# An antibody Fv against the Tn2501 resolvase TnpR

The starting design was an antibody Fv seated on a largely helical patch of TnpR, the resolvase of transposon Tn2501.

Target sequence: MSRAFLYARVSTVEQTAENQIAEAKAAGFAIRPNRIITETISGSVAARQRPEFRRLLDRLEDGDVLVVTKLDRLGRSALDVRATVDALASLGVRLHCLALGGVDLTSWTPALTL

Starting design: VH: EVQLVESGGGLVQPGGSLRLSCAASGFTFSDHGMNWVRQAPGKGLEWVGEILSKDEGGTTHYAESVKGRFTISRDDSKNSLYLQMNSLKTEDTAVYYCARVVEEPYDDDYYVDYFDPWGQGTTVTVSS VL: DIVMTQTPLSLSVTPGQPASISCKSSQSLEFSDDRYELNWVLQKPGQSPQRLIYEASNRASGVPDRFSGSGSGTDFTLKISRVEAEDVGVYYCMQNLLMPTFGQGTKLEIK

All structures and outcomes here were computed, and none was tested experimentally. Numbering is sequential along each chain, with H: and L: marking the heavy and light chains and target residues left unprefixed.

CDR-H3 lay along S44 and R76 to L79, while H:E50 of CDR-H2 formed a salt bridge with R82. In CDR-L1, L:F31 nestled among residues including L71, D72 and V81, and neighbouring acidic side chains paired with K70. CDR-L3 reached W108.

## CDR-H3 and the light-chain loops

The first variant was H:Y110→F + L:S32→T. The tyrosine had hydrogen-bonded to R9 and D72, and the serine had rested against D72. Predicted binding was essentially unchanged, so the start remained the running best. The phenylalanine kept the ring contacts without the hydrogen bonds, while the threonine gained a hydrogen bond to D72, possibly offsetting the loss.

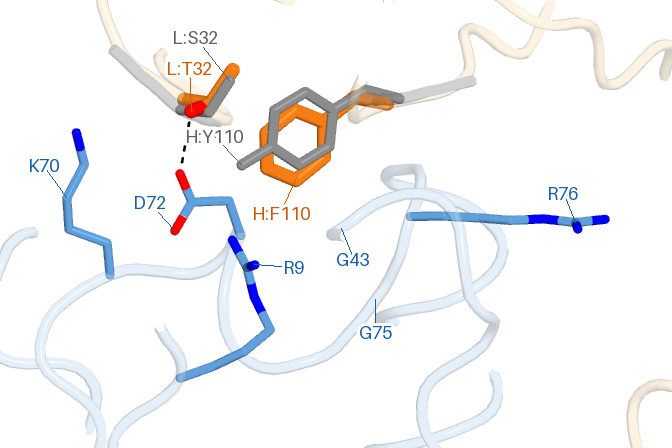
H:Y110→F + L:S32→T near R9, D72 and R76, with old side chains gray, new ones orange and target residues blue. These views use one predicted model apiece and draw its polar contacts as dashes; the description keeps to bonds found in a majority of the models.

In H:Y111→Q + H:D113→F + L:L98→Y, the old tyrosine had touched S44 and R76, the aspartate had hydrogen-bonded to the backbone of A78 and L79, and the leucine had met R82 and W108. The calculation disfavored this variant. H:Q111 lost S44, and H:F113 made only nonpolar contacts, although L:Y98 lay against R82 and W108. Losing the aspartate's hydrogen bonds may have mattered, but that substitution was not isolated.

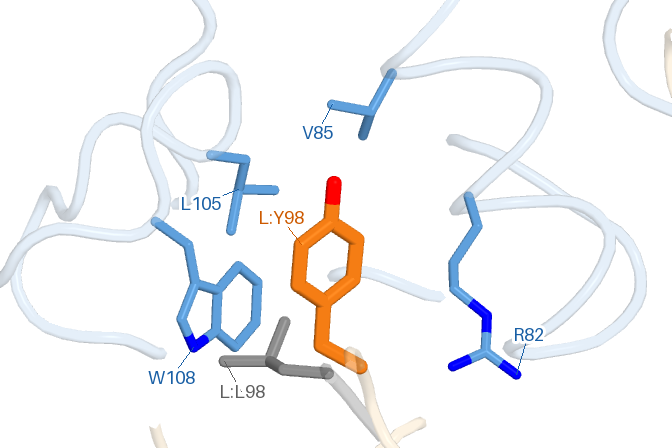
L:L98→Y beside R82, V85, L105 and W108.

L:L98→F alone replaced the leucine that touched W108 and bonded through its backbone to R82. Predicted binding stayed level, and the substitution was not kept. The ring only grazed R82, suggesting that the leucine's contacts contributed little.

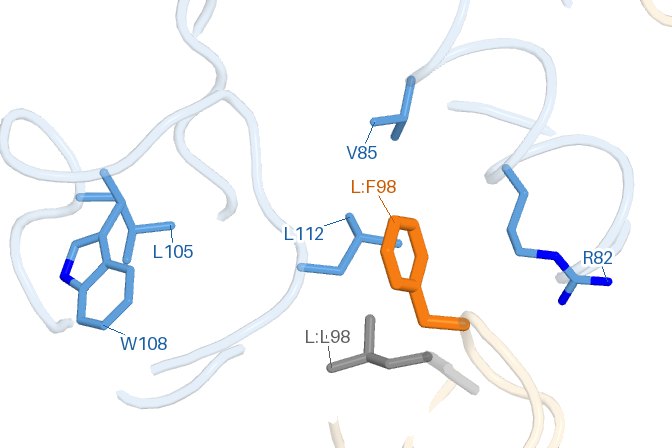
L:L98→F with R82, W108 and L112.

## Around K70 and L79

H:G33→A + L:D33→K changed a glycine with no steady target contact and an aspartate salt-bridged to K70. The pair was predicted to improve binding and became the running best. The alanine's methyl group reached L79, whereas the lysine made no lasting contact. The added hydrophobic contact was a plausible cause, though neither substitution was tried alone.

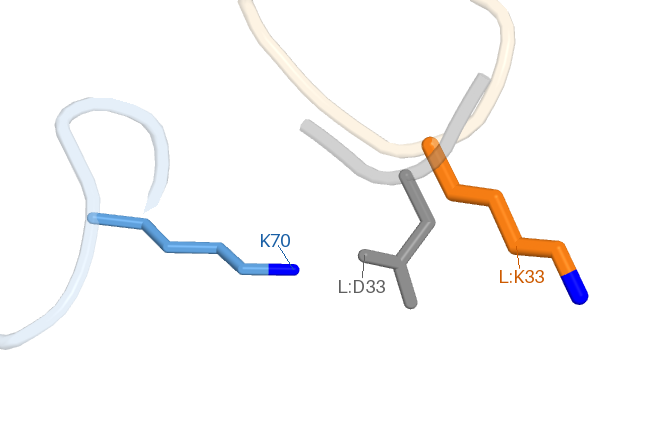
L:D33→K near K70.

Next, H:E56→Y replaced a glutamate lying against L79 and A83. Predicted binding was stronger, and the tyrosine was carried forward. It retained those neighbours and added R48 and D80. A broad, uncharged ring probably covered this mixed surface better than a carboxylate close to the acidic D80.

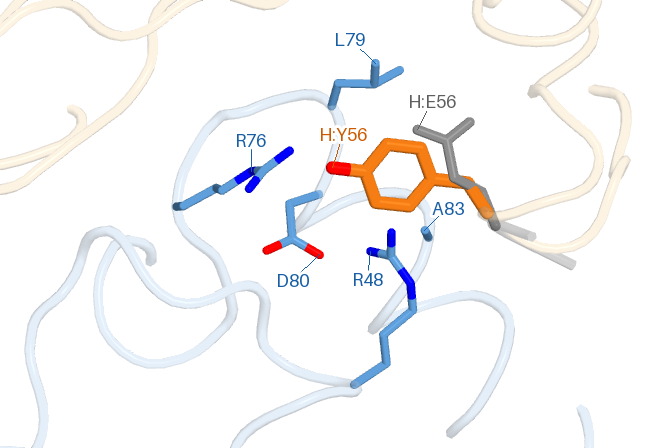
H:E56→Y among R48, L79, D80 and A83.

## The light chain from K70 to W108

L:L98→M exchanged the leucine on W108 for a flexible, unbranched side chain. The calculation showed no clear preference, and the running best stood. Methionine touched L105 as well as W108, apparently too small a gain to matter.

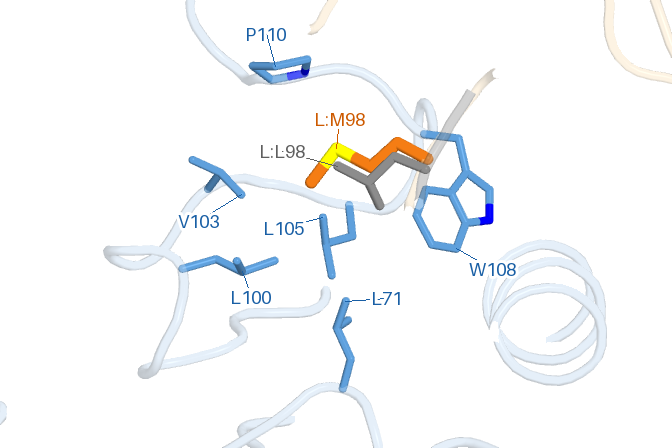
L:L98→M near L105 and W108.

The same substitution returned in L:E30→V + L:E37→L + L:L98→M. L:E30 had formed a salt bridge with K70, L:E37 had only brushed A78, and L:L98 had touched W108. This variant was expected to be a stronger binder and became the running best. Valine now leaned on K70, leucine on A78, and methionine on V103, W108, T109 and P110. Elsewhere, H:Y56 gained a hydrogen bond to R76 and H:E50 lost its salt bridge. Since methionine alone had been neutral, the benefit probably involved replacing one or both glutamates with nonpolar side chains, perhaps in concert with it.

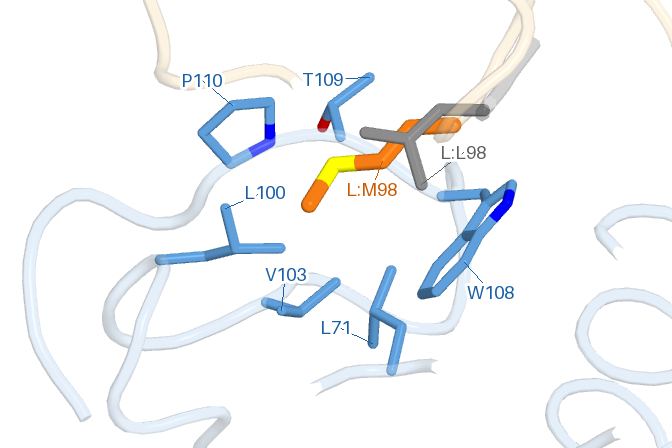
L:L98→M with V103, W108, T109 and P110.

## CDR-H2 at R48

H:D55→E lengthened a residue whose backbone hydrogen-bonded to R48. It made little difference to predicted binding, and the aspartate stayed. The glutamate had no steady contact, so that bond seemed dispensable.

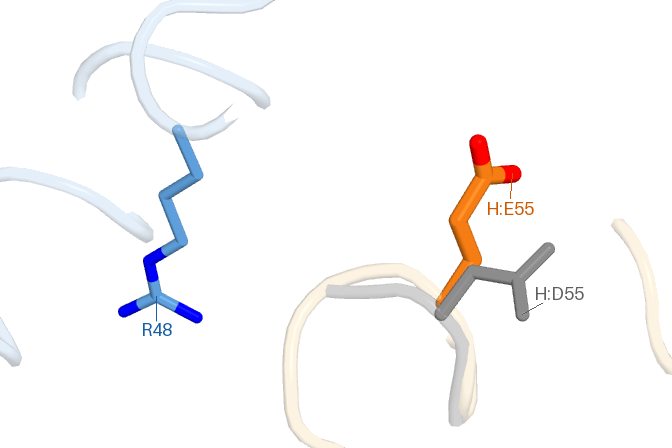
H:D55→E beside R48.

H:Y56→D removed the ring that covered R48, L79, D80 and A83 and bonded to R76. This was predicted to impair binding. Aspartate formed a salt bridge with R48 and still touched A83, but the charge pair apparently could not replace the tyrosine's wider coverage.

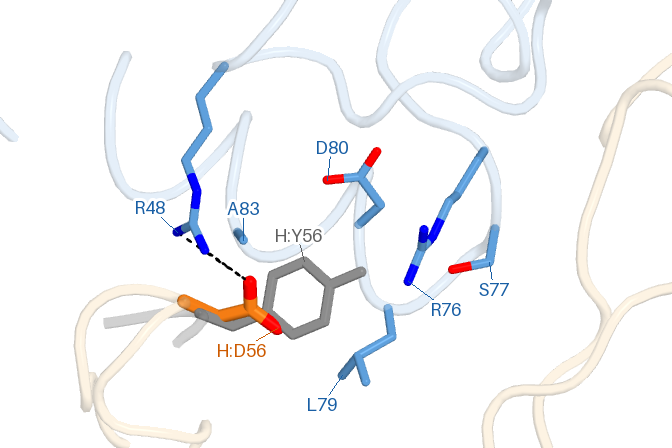
H:Y56→D with R48, R76, L79 and A83.

## Around L71 and the L79 helix

L:V30→L + L:L97→I altered the valine against K70 and the leucine against L71 and L100. Predicted binding was weaker. Both new residues kept the same partners, so their own contacts did not explain the result. Farther away, H:Y56 lost its bond to R76 and the contacts with R82 rearranged.

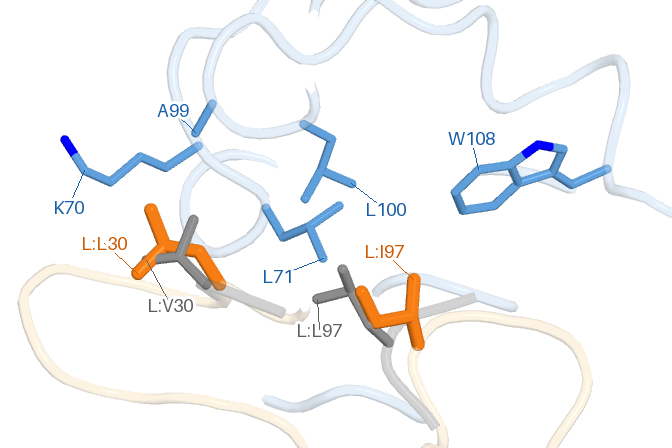
L:V30→L + L:L97→I near K70, L71 and L100.

H:A33→W + L:Q27→K + L:F31→L involved both chains. The alanine had touched L79, the glutamine had met P110 and hydrogen-bonded to the L100 backbone, and the phenylalanine had contacted L71, D72, S77 and V81. The calculation strongly disfavored the combination. The Fv shifted on the target, with tryptophan against L79 and A83, lysine against W108, and leucine no longer reaching S77 or V81. Crowding by the tryptophan or loss of the phenyl ring could have contributed, but the effects could not be separated.

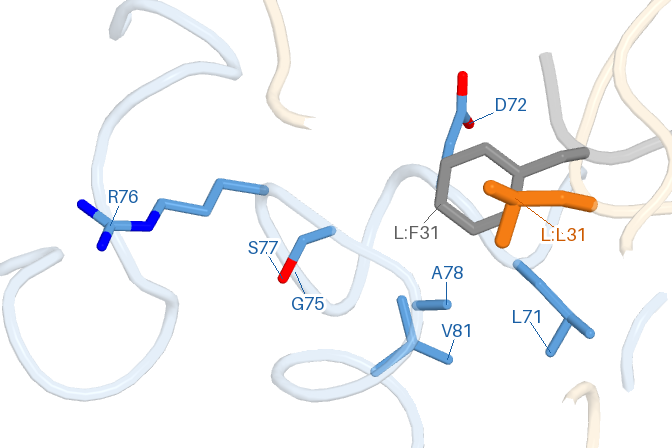
L:F31→L among L71, D72, S77 and V81.

H:Y56→S put a small hydroxyl side chain in place of the tyrosine spanning R48, R76, L79, D80 and A83. A weaker binder was expected from this change. Serine made only glancing contact with R48 and A83. Together with the glutamate and aspartate results, this suggested that the position needed the ring's size and reach.

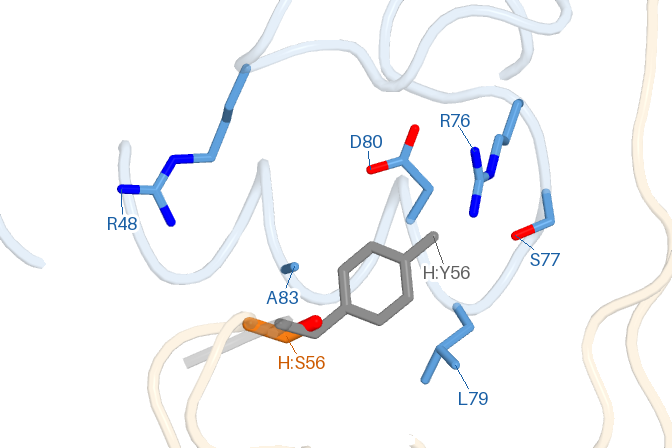
H:Y56→S with R48, L79, D80 and A83.

In H:E50→I + L:F31→W, the glutamate had by now only skimmed R82, while the phenylalanine sat among L71, D72, S77 and V81. The pair was predicted to impair binding. Isoleucine scarcely reached L79. Tryptophan added G75 and A78 but lost the backbone hydrogen bond with D72, and H:Y56 and L:Q27 also lost hydrogen bonds. The larger ring may have disturbed the fit, though the isoleucine could equally have been responsible.

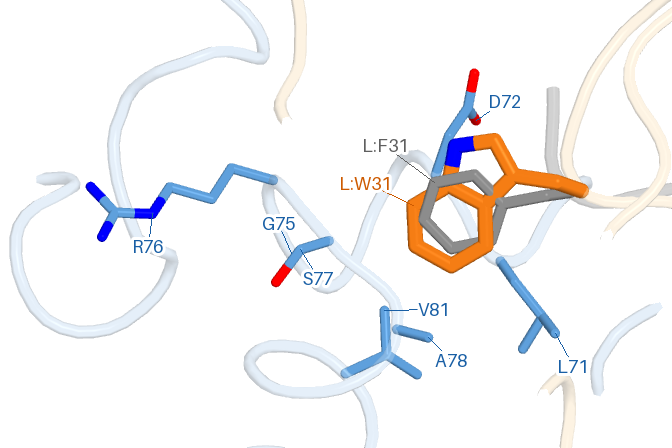
L:F31→W near L71, D72, G75 and A78.

## CDR-H3 at R76

H:Y111→R replaced a tyrosine resting on S44 and R76. Predicted binding was about the same, and the running best was retained. Arginine lost S44 and brought a positive charge close to R76, costs perhaps balanced by its backbone hydrogen bond with R76 and a new bond from H:D109 to S11.

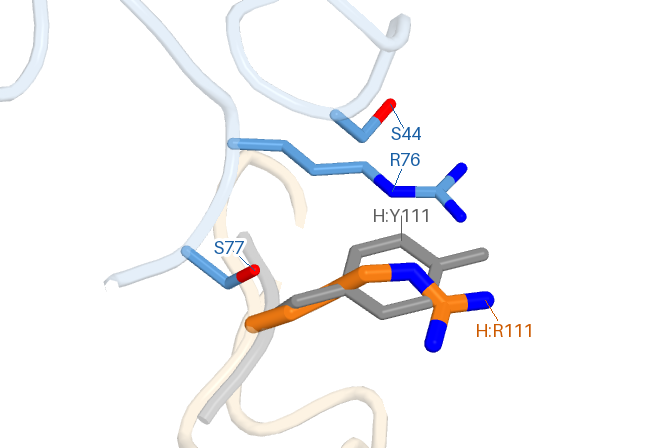
H:Y111→R beside S44, R76 and S77.

## The interface as a whole

The best design overall carried H:G33→A + H:E56→Y + L:E30→V + L:D33→K + L:E37→L + L:L98→M, and its predicted binding was far stronger than that of the start.

Final design: VH: EVQLVESGGGLVQPGGSLRLSCAASGFTFSDHAMNWVRQAPGKGLEWVGEILSKDYGGTTHYAESVKGRFTISRDDSKNSLYLQMNSLKTEDTAVYYCARVVEEPYDDDYYVDYFDPWGQGTTVTVSS VL: DIVMTQTPLSLSVTPGQPASISCKSSQSLVFSKDRYLLNWVLQKPGQSPQRLIYEASNRASGVPDRFSGSGSGTDFTLKISRVEAEDVGVYYCMQNLMMPTFGQGTKLEIK

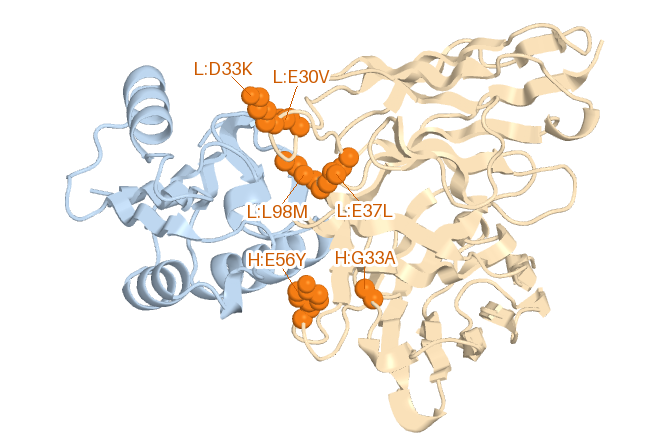
The final complex, with the target pale blue, the binder pale orange and side chains that differ from the start as orange spheres.

The predictions favored close, largely nonpolar coverage of the surface from L71 to A83. The clearest preference was for tyrosine at H:56, spanning R48 and the L79 helix. With evidence only from combined substitutions, they also favored a small side chain at H:33, phenylalanine at L:31, leucine at L:97, valine and leucine at L:30 and L:37, and a less acidic CDR-L1. Polar contacts persisted from H:E103 to R76 and S77, from H:D113 to the A78 and L79 backbone, and from H:T59 and H:H61 to D86. H:55, H:111 and L:98 tolerated the single substitutions tried.

The calculations argued against small or acidic residues at H:56 and, less certainly, against bulky rings at H:33 or H:113 and resizing L:F31. Salt bridges were a poor guide, since several disfavored variants gained them while two favored variants gave them up.